Target, bacterial guanylate kinase: MSDTGRLIVFAAPAGAGKTTVIRAVRVRNPEWKFSCSATTRPPRPGEVHGQDYFFLTRPEFMQRVDAGAFLEYEEVHGNMYGTLKAIVDEALRNKNTMVLDLDVKGASNIKRHYPDALTIFIKPPSMEVLKQRLSKRGTDSPEVIHKRLERVEMEMAYMDKFDCIIVNNEIEQAVADVLRCVESKWPLA

Starting nanobody, numbered sequentially along the chain: QVQLVESGGGLVQAGDSLRLSCAASGRTLSDLAAGWFRQALGKEREFVAVIIFFNGKTYYTDSVKGRFTISRDNAKNTVYLQMNSLKPEDTAVYYCARTTVVIRRLLLAGKGYDYWGQGTQVTVSS

Predicted starting complex, target first:
């Protein structure tokens, strides 16, 4: 049996439903901890500071960068995202299972620092479905949508680097597939 | 539920060709990968060929490279194994498998697949 904690790192292109899958997995596994990332992005309707993200100003974020407080950080679509090192290290010391919600570059950084981490890529059913989901927000200009699709192409190219790839078509199946990935890496005795 | 039905096996002579088919039924979700695996009498099941659906990448065991081709017909929900220049050592029961999950370290080992067919016998006489 492992004497250390477990890291489960999710990445997905925008519009693939990563947040929905993570929430459903956490309902099934309430003892799993969630790494609440820091971001300079403004909160969306329904997001709660300290639960979904730590919402910071850019100067506040950069102060923490200068202090070495982040395990990883990057800029995505003009906003900073980062994982606080102390939260991850504490979870590992306590032998907890911790879920990280990152983009593909952040996931690669975590895997490099923690080779035993399980990285899971959530693929949309098709590019057509993804385009429909991105277009249905209704507030974005065609140029914003185009930039998001370019990012999606880059993110999809990372798929081959992940330990596990699942499709989010139906939420119950997606959750079951996540749990299969977890069990394949950490079998129950 | 999803069922996989293999067909196209049989008795042939060395040098002949066969085309195996694996039709999937009852599925509305997109599978991510499919594979062909074989088991000769008294031996462990071994990897033959795998296709990854989202990028079209194919993998072959060394002994079949250049002779076997895995392919997919998405409209018919069917995966094929074209077997050319058959040899007596290709004699085995051939199984198809599909998965909605790619577990990278297990994919070519034939582990982590959701569904398996019942197998089809291929016998190659010398």
């Amino acid at each position: 049996m492992s004497d250390t904690g477990r890291l489960i790192v999710f990445a997905a292109p925008a519009g693939a439903g990563k947040t929905t899958v993570i929430r459903a997995v956490r309902v099934r596994n309430p003892e799993w901890k969630f790494s609440c990332s820091a971001t300079t992005r403004p909160p969306r309707p329904g997001e709660v500071h300290g639960q979904d993200y730590f919402f910071l100003t850019r100067p506040e974020f950069m102060q923490r960068v200068d202090a070495g407080a982040f395990l990883e950080y990057e800029e995505v679509h003009g906003n900073m995202y980062g994982t606080l090192k102390a939260i991850v290290d504490e979870a590992l010391r306590n032998k907890n299972t911790m879920v990280l919600d990152l983009d593909v570059k952040g996931a690669s950084n975590i895997k490099r620092h923690y080779p035993d981490a399980l990285t899971i890529f959530i693929k949309p059913p098709s590019m057509e479905v993804l385009k429909q989901r991105l277009s249905k927000r209704g507030t974005d200009s065609p140029e914003v949508i185009h930039k998001r699709l370019e990012r999606v192409e880059m993110e999809m190219a990372y798929m081959d680097k992940f330990d596990c790839i699942i499709v989010n078509n139906e939420i119950e199946q997606a959750v079951a597939d996540v749990l299969r990935c977890v069990e394949s890496k950490w079998p129950l005795a | 539920q999803v069922q996989l039905v293999e067909s196209g096996g049989g008795l042939v002579q060395a040098g002949d060709s066969l085309r195996l088919s694996c039709a999937a039924s009852g599925r509305t979700l997109s599978d991510l990968a499919a594979g062909w695996f074989r088991q000769a009498l008294g031996k462990e099941r071994e990897f033959v060929a795998v296709i990854i659906f989202f990028n079209g990448k194919t993998y072959y065991t060394d002994s079949v490279k250049g002779r076997f081709t895995i392919s997919r017909d998405n409209a018919k929900n069917t995966v094929y194994l074209q077997m050319n220049s058959l040899k007596p050592e290709d004699t085995a029961v051939y199984y198809c498998a599909r998965t909605t999950v790619v577990i990278r370290r297990l994919l070519l080992a034939g582990k982590g697949y959701d569904y398996w067919g019942q197998g089809t016998q291929v016998t190659v006489s010398s």

All structures and outcomes below were computed, and none was confirmed by experiment.

## Design 1: Val101Asn

Val101, in the binder's CDR3, rested against target Ile166, Asp177 and Arg180. Under Val101Asn, predicted affinity fell sharply, and the starting nanobody remained the reference. Asn101 hydrogen-bonded to Asp177 and the target's Val167 backbone but left Arg180, while binder Leu32 lost Ile166. The new bonds probably did not repay the cost of burying a polar amide against Ile166.

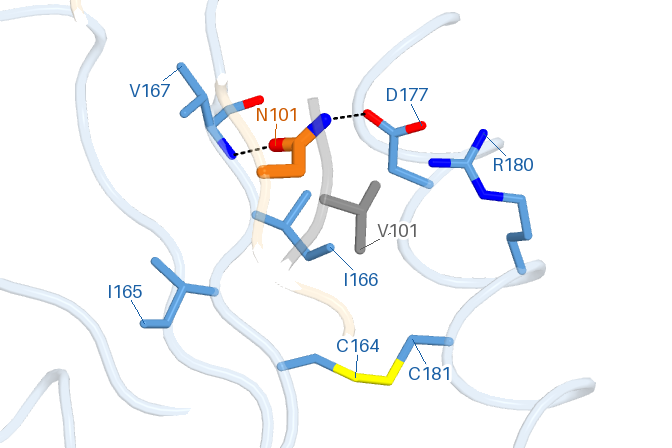
Val101Asn, with the old side chain gray, the new one orange, and target residues including Ile166, Val167, Asp177 and Arg180 blue. Only one of the repeated predictions is pictured each time, with dashes for its possible hydrogen bonds; the text counts only contacts that most of the models share.

## Design 2: Tyr113Trp

Tyr113 of CDR3 only grazed target Arg180. Tyr113Trp left the modelled interaction essentially unchanged and was not kept. Tryptophan made the same marginal contact, so its larger ring apparently found no further surface to cover.

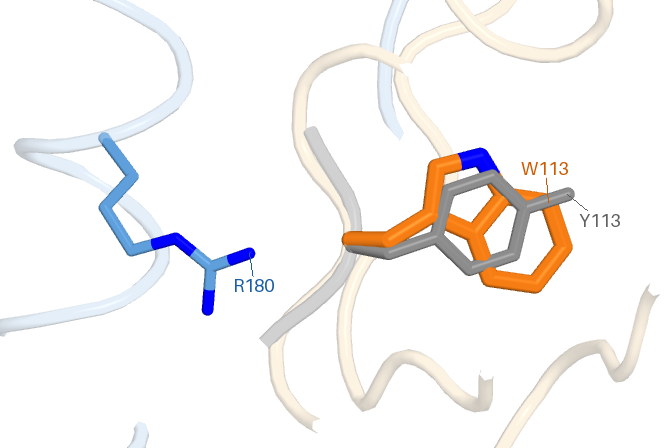
Tyr113Trp beside target Arg180.

## Design 3: Arg105Glu

Arg105 of CDR3 hydrogen-bonded to the backbone of target Ser184. Carrying Arg105Glu, the binder roughly matched the reference in predicted affinity, and the swap was set aside. Glu105 had no stable partner on the target, suggesting that the original bond contributed little.

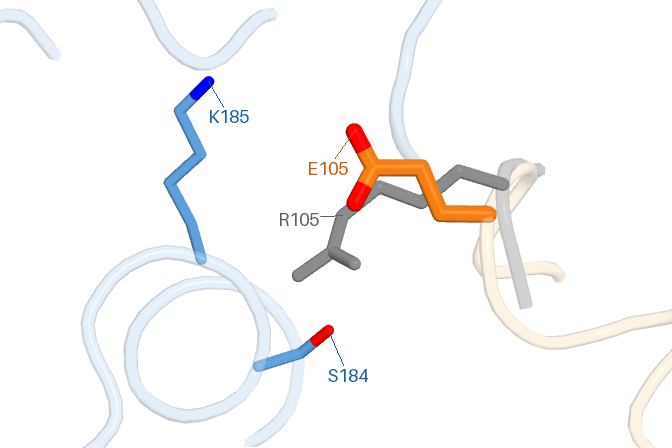
Arg105Glu near target Ser184 and Lys185.

## Design 4: Asp114Asn

Asp114 of CDR3 formed a salt bridge with target Arg180. Applied to this binder, Asp114Asn was predicted to benefit binding, and the design became the reference. Asn114 merely brushed target Gln173, Asp177 and Arg180, but binder Ile103 gained contact with target Cys164, and the binder's Tyr113 backbone bonded to Arg180. Removing the charge may have let the loop settle in a way that outweighed the salt bridge.

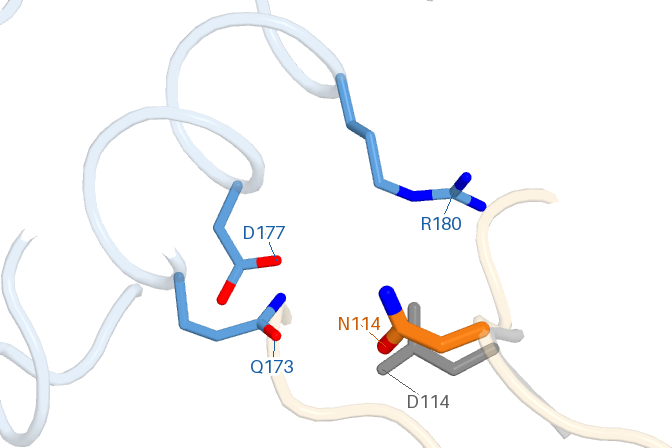
Asp114Asn with target Gln173, Asp177 and Arg180.

## Design 5: Ile103Leu

Ile103 of CDR3 lay against target Cys164, Cys181 and Ser184. Under Ile103Leu, computed affinity dropped steeply, so isoleucine stayed. Leucine touched the same residues, although the binder's Tyr113 backbone lost its bond to target Arg180. The contacts do not explain so large a penalty; isoleucine's β-branched shape may better suit this site.

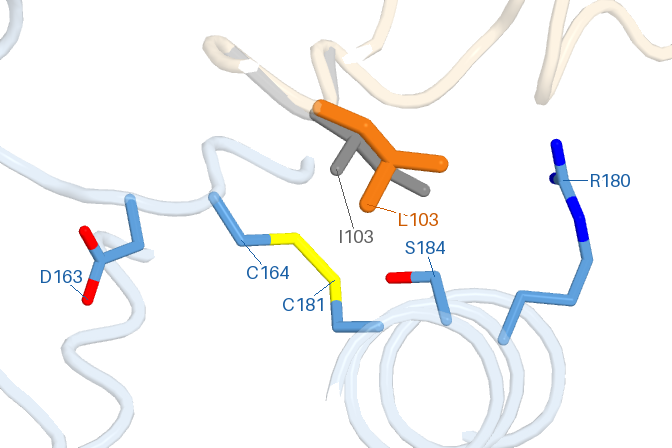
Ile103Leu among target Cys164, Cys181 and Ser184.

## Design 6: Phe54Leu

Phe54 of CDR2 covered target Lys123, Met159 and Ile165. Phe54Leu weakened the predicted interaction and was discarded. Leucine reached only Met159, and the backbones of binder Gly112 and Tyr113 released target Arg180. The smaller side chain probably filled this largely nonpolar patch less well than the ring.

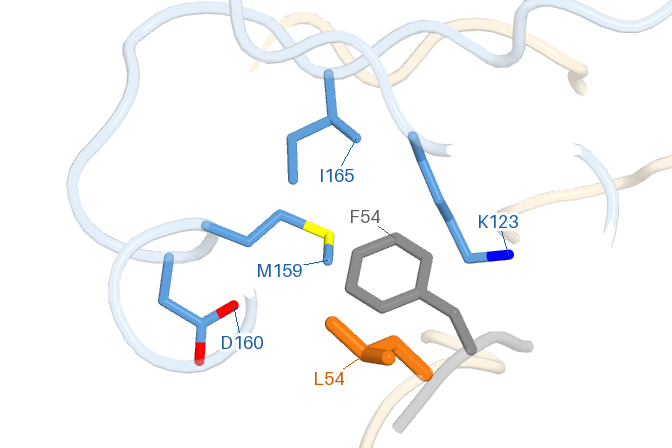
Phe54Leu facing target Lys123, Met159 and Ile165.

## Design 7: Asp31Asn

Asp31 of CDR1 had no persistent contact with the target. With Asp31Asn, the binder formed a modelled interaction comparable to that of the reference, which was retained. Asn31 likewise engaged nothing, which probably explains the indifference to charge. The bond from binder Tyr113 to target Arg180 disappeared without evident cost.

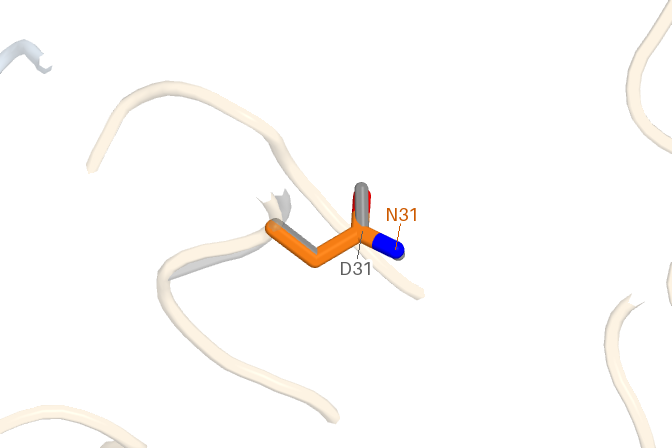
Asp31Asn, with no target residue close enough to draw.

## Design 8: Arg104Val

Arg104 of CDR3 hydrogen-bonded to the main chain of target Phe162 and paired backbone to backbone with target Asp163. Arg104Val was predicted to be highly detrimental to binding and was rejected. Valine kept neither bond, and binder Ile103 lost target Cys181 and Ser184. Target Arg180 bonded to binder Asn114 instead of Tyr113. A branched side chain unable to hydrogen-bond probably unseated this part of the loop.

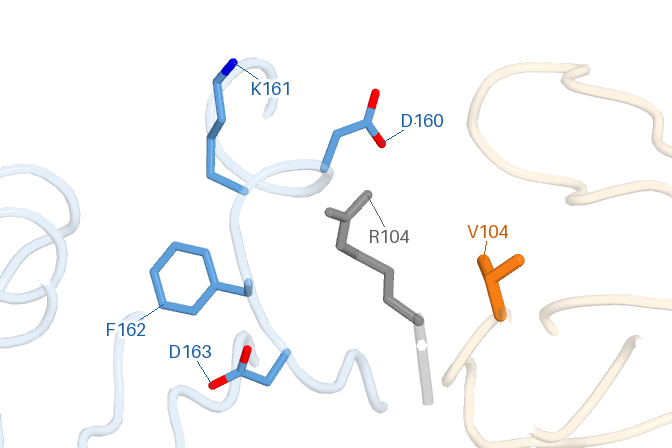
Arg104Val near target Asp160, Phe162 and Asp163.

## Design 9: Arg104Asn

The same binder arginine, bonded to target Phe162 and Asp163, was next replaced by asparagine. Under Arg104Asn, expected affinity held steady, and the reference stood. Asn104 reproduced the bonds to both residues. Together with the valine result, this suggested that bonding to the target backbone mattered more than length or positive charge.

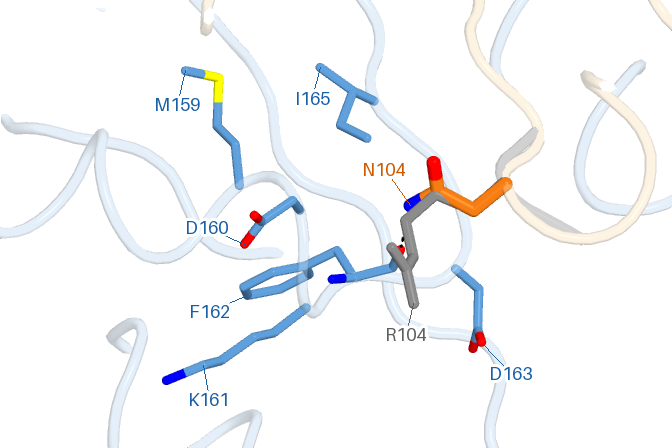
Arg104Asn alongside target Asp160, Phe162 and Asp163.

## Design 10: Tyr113Glu

In the reference, the backbone of binder Tyr113 hydrogen-bonded to target Arg180. Tyr113Glu greatly weakened the computed interaction and was dropped. Glutamate only skimmed Arg180, forming no salt bridge, and binder Ile103 lost target Cys164. Since tryptophan had been tolerated earlier, an aromatic ring here may support the conformation of CDR3.

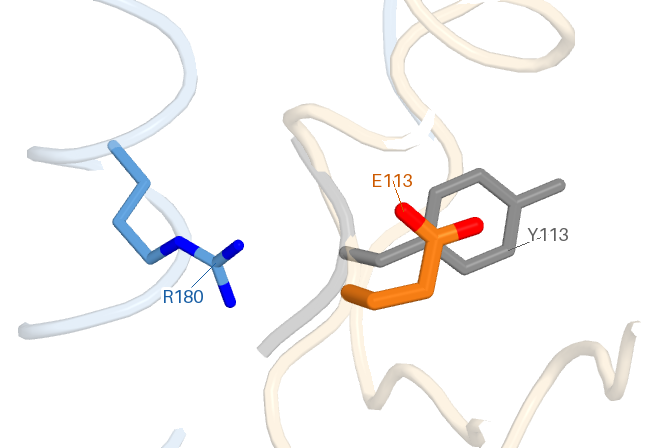
Tyr113Glu next to target Arg180.

## Design 11: Ser30Ile

Ser30 of CDR1 touched target Val167 and Asn169, hydrogen-bonding to the latter. Carrying Ser30Ile, the binder formed a stronger predicted interaction than the reference and replaced it, with Asp114Asn retained. Ile30 lay against target Pro125 and Asn169. Binder Thr100 gained packing and a backbone bond with Val167, while target Arg180 met binder Ile103 and lost its bonds to binder Gly112 and Tyr113. Nonpolar contact with the proline and longer backbone pairing plausibly outweighed the lost bonds.

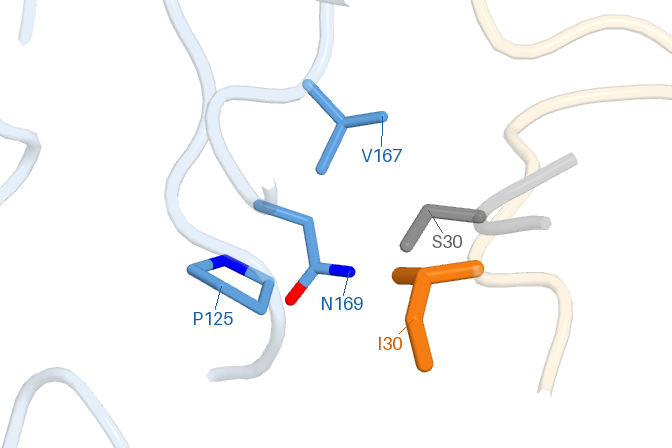
Ser30Ile with target Pro125, Val167 and Asn169.

## Design 12: Phe54Leu

In the new reference, binder Phe54 still contacted target Lys123, Met159 and Ile165. Applied here, Phe54Leu was again predicted to harm binding and was not adopted. This time leucine kept all those partners, but binder Val102 lost its packing against Ile165. Both results suggested that the broad ring fitted better, even when leucine could reach the same residues.

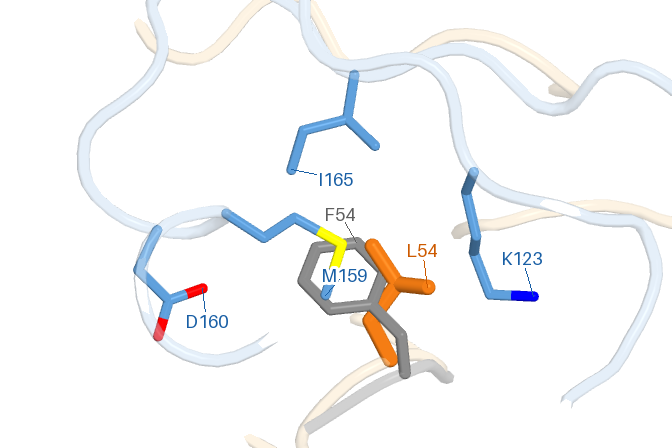
Phe54Leu beside target Lys123, Met159, Asp160 and Ile165.

## Design 13: Arg104Val

Binder Arg104 now leaned on target Asp160 and bonded to its backbone, as well as to those of Phe162 and Asp163. Under Arg104Val, modelled affinity again fell sharply, and arginine was kept. Valine made no lasting contact, binder Thr100 lost its backbone bond to target Val167, and binder Ile103 left target Arg180 and Ser184. Losing this polar anchor appeared to loosen the neighbouring stretch of CDR3.

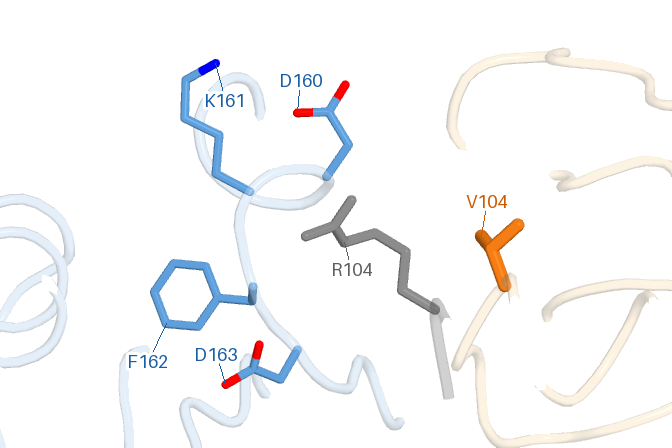
Arg104Val opposite target Asp160 through Asp163.

## Design 14: Arg27Asp

Arg27 of CDR1 formed a salt bridge with target Glu170. Arg27Asp weakened the predicted interaction, leaving the reference in place. Asp27 found no stable partner, although binder Arg104 gained packing against target Asp163. The likely cause was the lost charge pair, perhaps compounded by repulsion from Glu170.

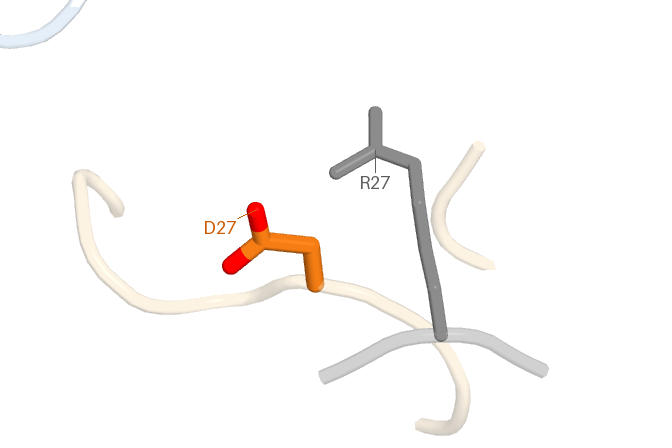
Arg27Asp, with the old binder overlaid on the new pose and no target residue near enough to draw.

## Design 15: Leu108Tyr

Leu108 of CDR3 did not consistently touch the target. Carrying Leu108Tyr, the binder about equalled the reference in computed affinity, and the swap was not retained. Tyr108 also stayed unengaged. Binder Ile30, Arg104 and Arg105 gained packing against target Val167, Asp163 and Lys185, respectively, whereas binder Thr100 lost Val167 and binder Ile103 lost target Arg180. These shifts may have cancelled out.

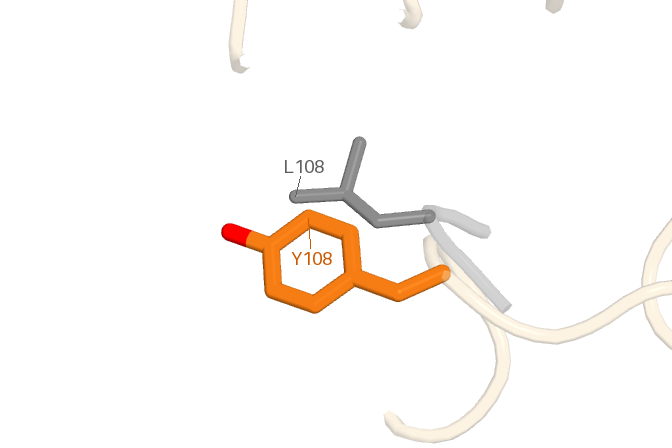
Leu108Tyr, with no target residue within drawing range.

## Final design and target preferences

The best design was Ser30Ile/Asp114Asn, with a confidently modelled interface and far better predicted binding than the starting nanobody.

Final sequence: QVQLVESGGGLVQAGDSLRLSCAASGRTLIDLAAGWFRQALGKEREFVAVIIFFNGKTYYTDSVKGRFTISRDNAKNTVYLQMNSLKPEDTAVYYCARTTVVIRRLLLAGKGYNYWGQGTQVTVSS

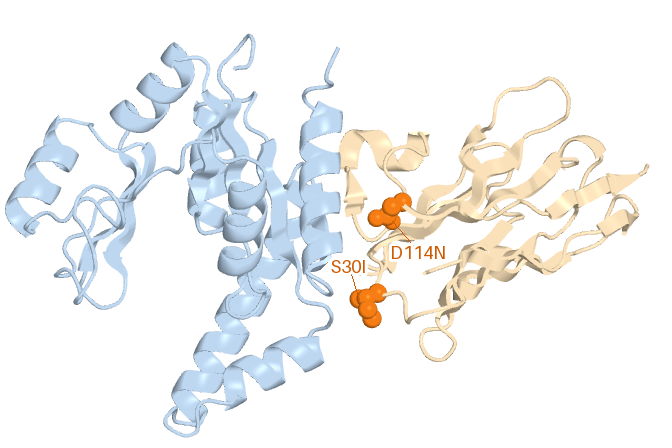
The final complex, with the target pale blue, the binder pale orange, and the Ser30Ile/Asp114Asn side chains as orange spheres.

The predictions favored a binder whose CDR3 ran along the target segment from Asp163 to Val167, pairing backbones through Thr100, Val102 and Arg104. Within that loop they preferred β-branched hydrophobic residues, valine at 101 and isoleucine at 103, and a side chain at 104 able to bond to the target backbone, either arginine or asparagine. Around this core, they favored phenylalanine at binder position 54 over target Lys123, Met159 and Ile165, isoleucine at 30 against target Pro125, and arginine at 27 opposite target Glu170. An aromatic residue suited binder position 113, and neutral asparagine was preferred to aspartate at 114, while positions 31, 105 and 108 tolerated the swaps tried.

The predictions argued against asparagine at 101, leucine at 54 or 103, valine at 104, and acidic residues at 27 or 113. Near target Arg180, they appeared to reward a well-seated loop more than a complementary negative charge.